The target is a response regulator receiver protein from Sphingobacteriaceae, possibly one domain of a longer chain. The binder is a 63-residue minibinder with two helices.

Target sequence: MSKKIIVIEDNHDILDMIAYILEDEGYQVISSLNSEPLEDVENHKPNLILLDDWLPDSYGHDLCRELKASPATAHIPVLLISSVRNLQEIALECNADGFIRKPFDIEYLISTVRHHLDVKPLETSGH

Starting binder: MSKKERKEMLRKLKQEKFMLAQDLDQFLKDNDDDDDDDDDDEEIRKEFRKMTKGFLYIARKLQ

Backbone model:
Amino acid sequence: MSKKIIVIEDNHDILDMIAYILEDEGYQVISSLNSEPLEDVENHKPNLILLDDWLPDSYGHDLCRELKASPATAHIPVLLISSVRNLQEIALECNADGFIRKPFDIEYLISTVRHHLDVKPLETSGH
Amino acid sequence: MSKKERKEMLRKLKQEKFMLAQDLDQFLKDNDDDDDDDDDDEEIRKEFRKMTKGFLYIARKLQ
């Protein structure tokens, strides 16, 4: 089954490009200009949430904090996306699984998404 | 133009388009606060959205 990614980004062009890029990689993408899909996360059952931090009606880090505080959604990886200088500190404080600093290129997007969609232990020591 | 060269060109154009969308968004956000030219910003965003739709149509056709 293909992995499912929710992408929340308030810029229509950036959102369409991210969705195109990820769909071309074989992912199922639920894209939105606002946080509405996060109100029904349990029905969407995403494997990853890409969440812009600065939204017109809220901050992504507040939404991330809520997702991580709920037992039903806390297991879903969340990546914050922003251009702010203190993005790493913001991500740590809201318990995000990682962050993506704008601007970023296509290869960085793809590799970062792939990294956070790996749900198996990567290493077993043979020693 | 060979098939390999065409794929490389399309990859480059996708990258340039993606970076441009991010740069324009940042530029408009950085210049948002002092003037009441919000109608101009909306018109710029509307025209850029037309460009994005056209680009994605072409990109899908060339794959």
């Amino acid at each position: 089954m293909s992995k499912k990614i929710i992408v929340i980004e308030d810029n229509h062009d950036i959102l369409d490009m991210i969705a195109y890029i990820l769909e071309d990689e074989g992912y199922q993408v639920i894209s939105s200009l606002n946080s509405e899909p996060l109100e029904d996360v349990e029905n969407h059952k995403p494997n990853l949430i890409l969440l812009d931090d600065w939204l017109p009606d809220s901050y992504g880090h507040d939404l991330c904090r809520e997702l991580k505080a709920s037992p039903a959604t806390a297991h879903i990886p969340v990546l914050l996306i922003s251009s702010v200088r203190n993005l790493q500190e913001i991500a740590l404080e809201c318990n995000a699984d990682g962050f993506i600093r704008k601007p970023f290129d296509i290869e960085y997007l793809i590799s970062t998404v792939r990294h956070h969609l790996d749900v198996k232990p990567l290493e077993t020591s043979g020693h | 133009m060979s098939k390999k060269e065409r794929k490389e060109m399309l990859r480059k154009l996708k990258q340039e388009k993606f970076m441009l969308a991010q740069d324009l968004d940042q530029f408009l956000k950085d210049n948002d606060d002092d003037d009441d030219d919000d109608d101009d910003d909306e018109e710029i965003r509307k025209e850029f959205r037309k460009m994005t739709k056209g680009f994605l149509y072409i990109a899908r056709k060339l794959q």

The site on the target has a hydrophobic patch made of I14, M17, I18, Y20, I21, P103, F104 and I106. Around it lie polar residues, many of them acidic, including N11, H12, D13, D16, D24, E25 and D105. All structures and outcomes here are model predictions, and none comes from an experiment. Each variant makes one substitution in the best design so far, which to begin with is the starting binder.

Is R49A, in the binder's second helix, beneficial, detrimental or neutral?

Result: Detrimental to predicted binding. The arginine rests against the target's H12, while alanine makes only a backbone hydrogen bond to target D13. Binder K53 gains a salt bridge to target D16, but binder K29 loses one to target D10. This polar edge may prefer a side chain that can hydrogen-bond. R49 stays.

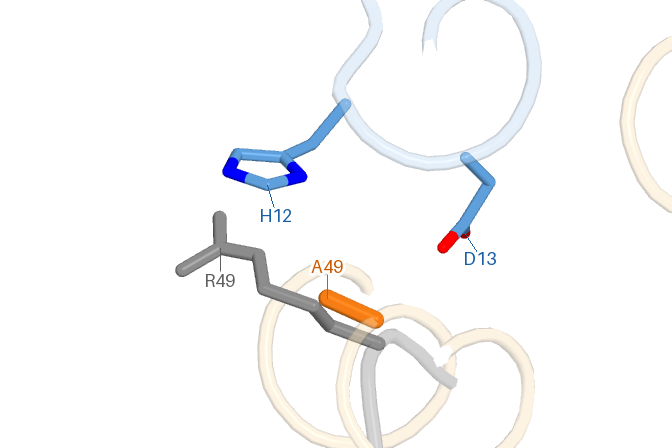
R49A beside target H12 and D13, with the old side chain in gray, the new one in orange and target residues in blue. Each close-up shows one of several predicted models, with close polar atoms joined by dashes; the text goes by what most predictions agree on, which may be fewer bonds.

Does A21M, in the first helix, leave the target bound more firmly?

Result: No, far less firmly in the model. The alanine only grazes target D13 and I14. Methionine presses against D13, and although binder R49 gains polar contacts, binder Q22 stops packing against target F104. There is probably too little room here for a long side chain, so A21 stays.

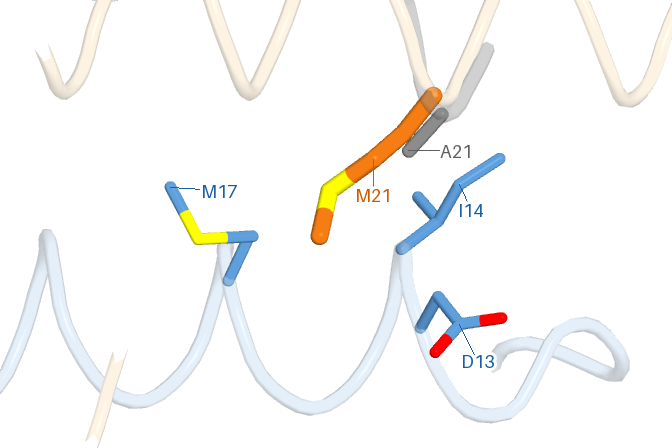
A21M with target D13, I14 and M17.

True or false: D23N, in the first helix, costs the binder some of its binding.

Result: False; predicted binding is retained. Aspartate and asparagine both just brush target P103, and a new salt bridge from binder K14 to target D24 brings no clear benefit. The charge at position 23 seems to matter little, and the substitution is not carried forward.

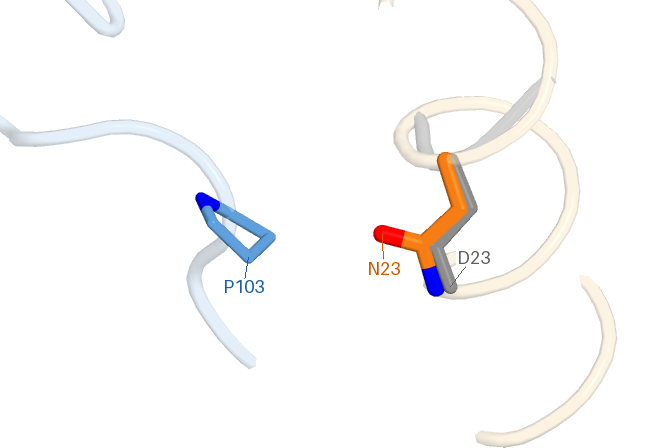
D23N next to target P103.

Which label fits its neighbor Q22N: beneficial, detrimental or neutral?

Result: Strongly detrimental, by prediction. Glutamine lies against target I14, P103 and F104 and hydrogen-bonds to the F104 backbone. Asparagine keeps only the I14 contact, and binder F18 and M19 lose some packing too. With the same amide on a chain one carbon shorter, it apparently cannot reach that backbone. Q22 stays.

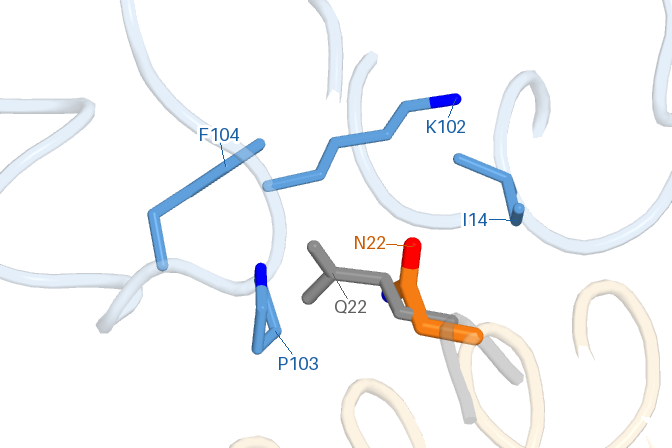
Q22N among target I14, K102, P103 and F104.

I'm curious whether R49F gives a firmer hold on the target. Does it?

Result: No, the predicted hold is much weaker. Phenylalanine keeps the arginine's contact with target H12 and adds one with D13. That puts a nonpolar ring beside a carboxylate, plausibly shielding it from water without offering a hydrogen bond in return. The arginine remains.

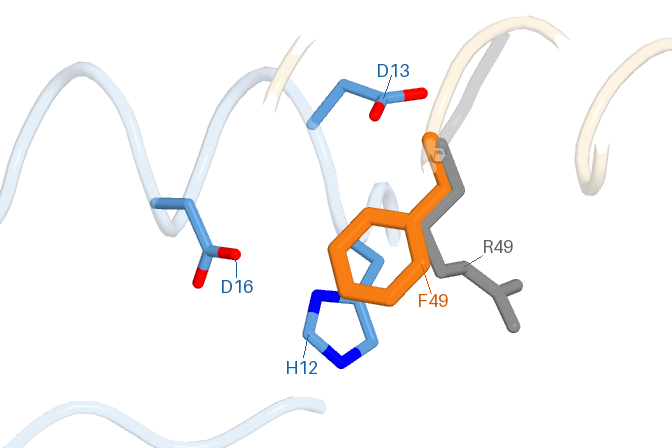
R49F with target H12, D13 and D16.

True or false: R60L, late in the second helix, gives up some binding.

Result: True; the model predicts a large loss. Arginine lies against target Y20, whereas leucine finds no lasting contact. The pose shifts as well: among other changes, binder K14 stops packing on Y20 and binder T52 loses its hydrogen bond to target D13. The long arginine may help seat this end of the helix, and it stays.

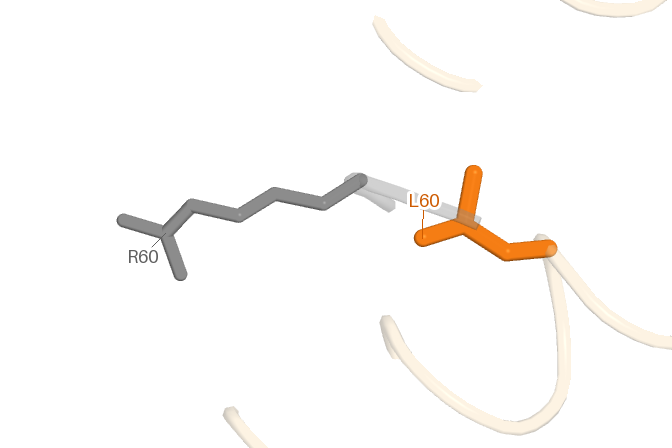
R60L, with the old binder laid onto the new pose and no target residue near enough to draw.

Would you call T52S, in the second helix, beneficial, detrimental or neutral?

Result: Highly detrimental in the prediction. Threonine both packs against target D13 and hydrogen-bonds to it. Serine also has a hydroxyl, yet hardly reaches D13. Threonine's methyl group likely fills space and holds the hydroxyl in position, so T52 stays.

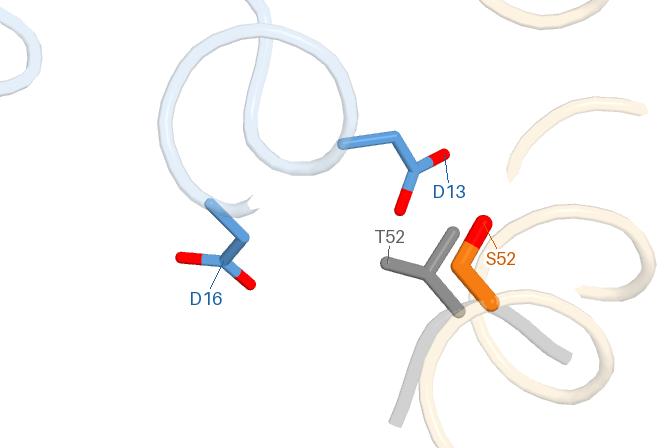
T52S near target D13 and D16.

Is the target held more firmly with K17H, in the first helix?

Result: Yes, more firmly, as modelled. Lysine and histidine both lie against target M17, and binder R49 gains a hydrogen bond to target H12. A compact ring may suit the methionine better than a flexible, charged chain, though the contacts alone do not settle the reason. K17H joins the best design so far.

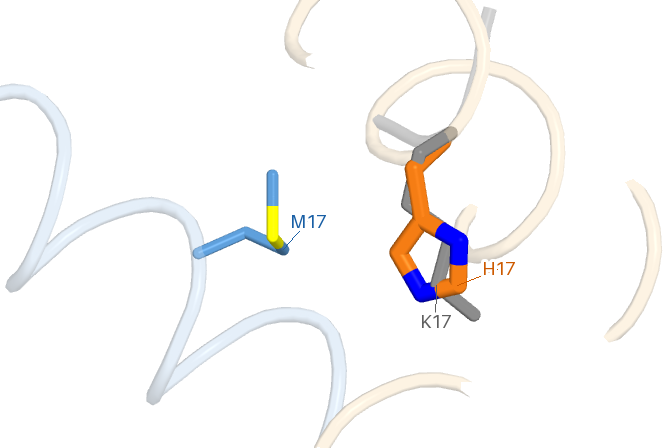
K17H against target M17.

True or false: R49Y takes away some binding.

Result: False; computed binding holds about level. In the best design so far, R49 packs against and hydrogen-bonds to target H12 and forms salt bridges with D13 and D16. Tyrosine touches all three and hydrogen-bonds to D16. Its hydroxyl may supply what phenylalanine lacked, although that variant was made without K17H. With no clear gain, R49 stays.

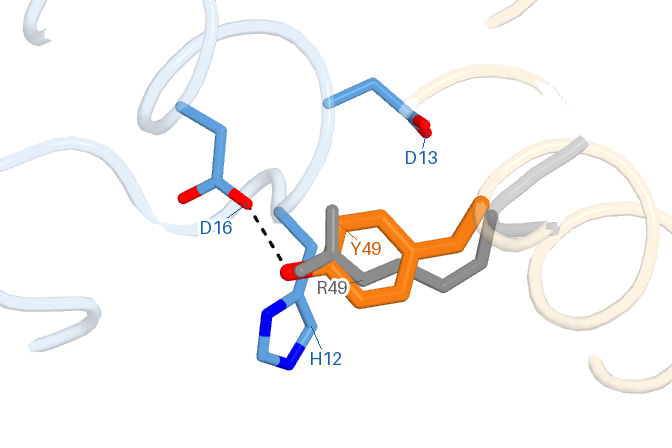
R49Y with target H12, D13 and D16.

Beneficial, detrimental or neutral: which describes F48H, in the second helix?

Result: Detrimental, by a wide predicted margin. Both rings lie against target D13, and histidine even adds a hydrogen bond to it, while binder R49 loses its hydrogen bond to target H12. That trade does not readily explain so large a drop. Perhaps the larger, more hydrophobic ring also supports the binder's own fold. F48 stays.

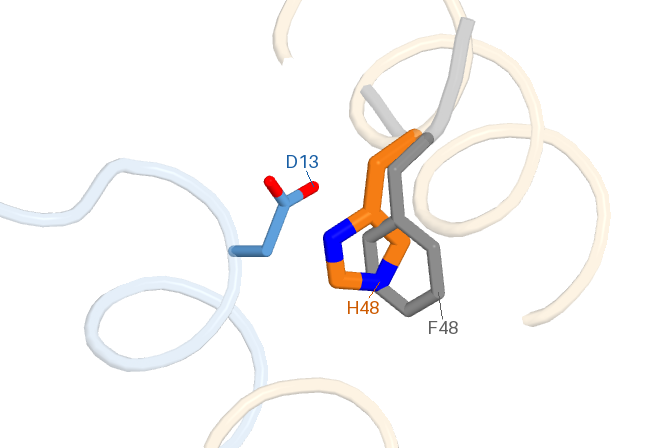
F48H beside target D13.

Does L10M, early in the first helix, tighten the binder's grip?

Result: No, the predicted grip is about the same. Leucine only skims target Y20, and methionine makes no consistent contact. The position seems too peripheral for this swap to matter, and L10 stays.

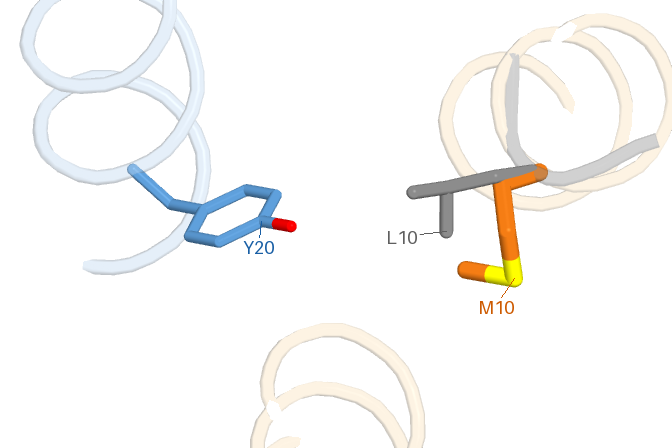
L10M near target Y20.

True or false: binding suffers with M19A, in the first helix.

Result: False; it is predicted to hold up. Methionine lies across target P103, F104 and D105, and alanine gives up all of those contacts. They evidently add little, a reminder that touching the target need not mean contributing much. The variant is no improvement either, so M19 stays.

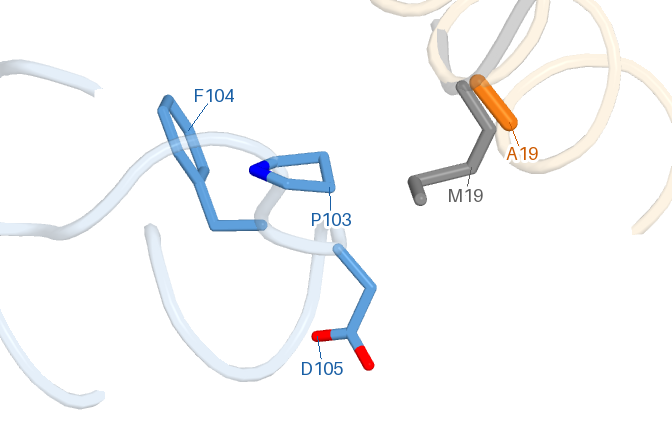
M19A with target P103, F104 and D105.

How would you label F55W, in the second helix: beneficial, detrimental or neutral?

Result: Detrimental, according to the model. Phenylalanine sits against target M17, and tryptophan keeps that contact while extending to Y20. The extra contact does not pay off, possibly because the larger ring crowds an already snug space. F55 stays.

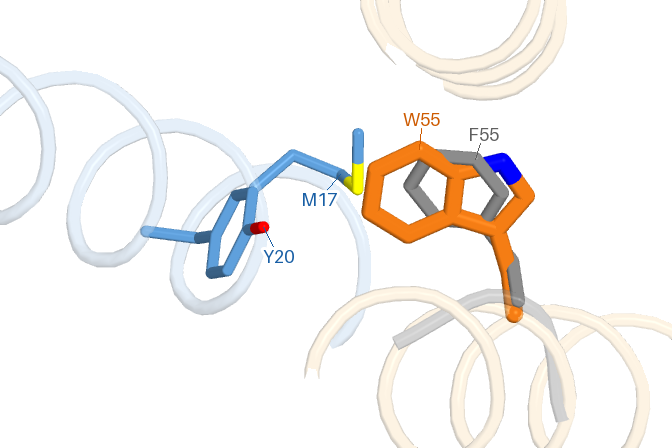
F55W against target M17 and Y20.

What about R49H: is the target bound more firmly?

Result: No, about as firmly in the prediction. Histidine gives up the arginine's salt bridges and its hydrogen bond to target H12, but packs against H12 and D13 and hydrogen-bonds to D13. Taken with alanine, phenylalanine and tyrosine, this suggests that side-chain hydrogen bonding matters more here than positive charge. R49 stays.

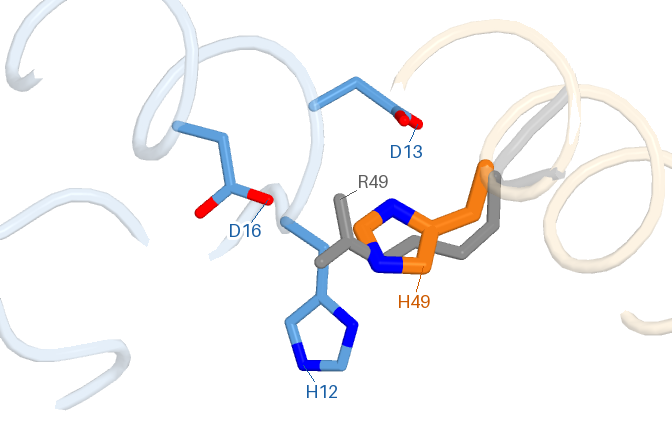
R49H with target H12, D13 and D16.

True or false: K14T, in the first helix, costs some binding.

Result: False; it gains predicted binding. Lysine rests on target Y20 and forms a salt bridge with D24. Threonine drops the salt bridge but nestles against target Y20, I21 and I106. Binder R11 also gains a salt bridge to target E25, and binder Q63 packs against Y20. A short, branched side chain seems to fit this hydrophobic corner better, and K14T is carried forward.

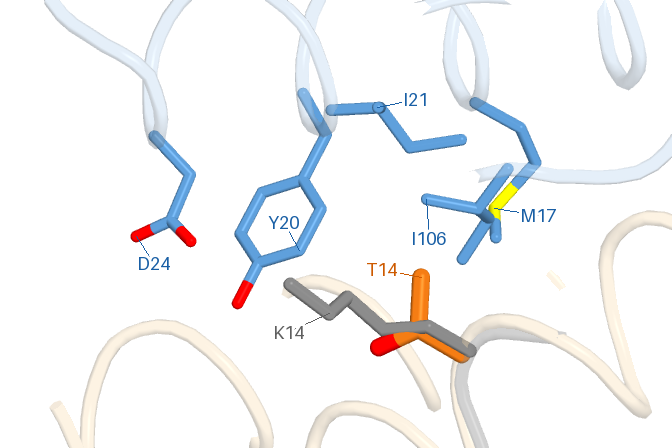
K14T among target M17, Y20, I21, D24 and I106.

Is A21W beneficial, detrimental or neutral?

Result: Severely detrimental to predicted binding. Where alanine makes only glancing contact, tryptophan pushes against target D13 and M17, and binder Q22 and D25 both lose their packing on target I14. As with methionine, added bulk appears to pry neighboring residues off the target. A21 stays.

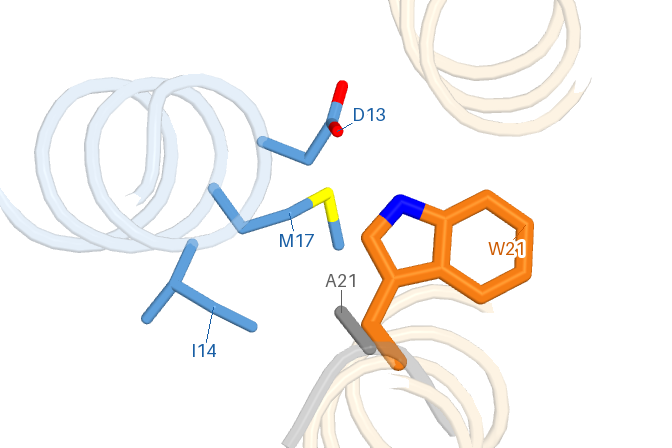
A21W with target D13, I14 and M17.

Would D30G, late in the first helix, make the binder hold on more firmly?

Result: No, just about as firmly, by the model's estimate. Neither aspartate nor glycine keeps any regular contact with the target, which probably explains the indifference. D30 stays.

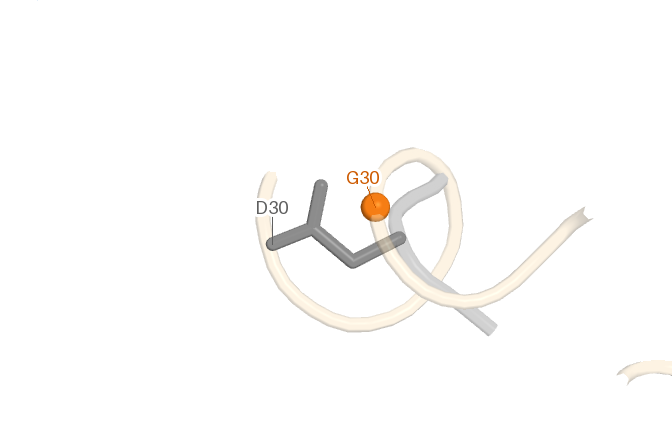
D30G, with no target residue close enough to be shown.

The best design overall carries K17H and K14T. It is predicted to bind far better than the starting binder, and its modelled interface is a confident one.

Final binder: MSKKERKEMLRKLTQEHFMLAQDLDQFLKDNDDDDDDDDDDEEIRKEFRKMTKGFLYIARKLQ

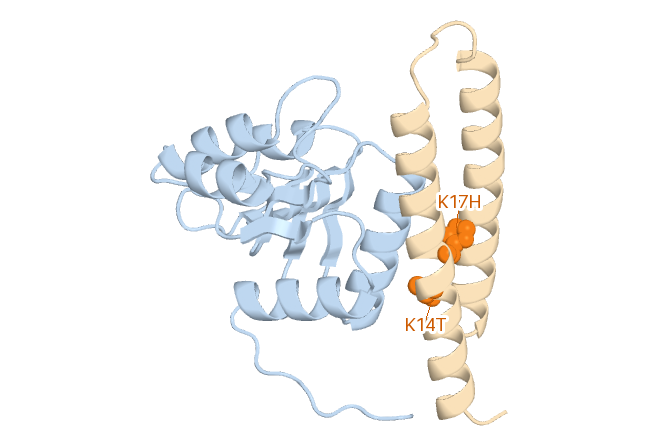
The final complex, with the target in pale blue, the binder in pale orange and the side chains that differ from the start as orange spheres.

So what does this target want? The predictions favor a close fit over its hydrophobic patch. Binder F18, which no variant tests, sits at the center against target M17, I18, I21 and F104. Around it, they favor histidine at binder position 17 and phenylalanine at 55 against target M17, threonine at 14 against target Y20, I21 and I106, and a long arginine at 60 against target Y20.

At the edges, the predictions favor polar groups with the reach to meet a partner: glutamine at binder position 22 for the target's F104 backbone, threonine at 52 for target D13, and arginine, tyrosine or histidine at 49 for the H12, D13 and D16 cluster. Position 48 does better with phenylalanine than with histidine, while positions 10, 19, 23 and 30 each tolerate the one change tried.

The changes to avoid, on these predictions, are added bulk at 21 or 55, shorter or smaller side chains at 22, 52 or 60, and a side chain at 49 that cannot hydrogen-bond.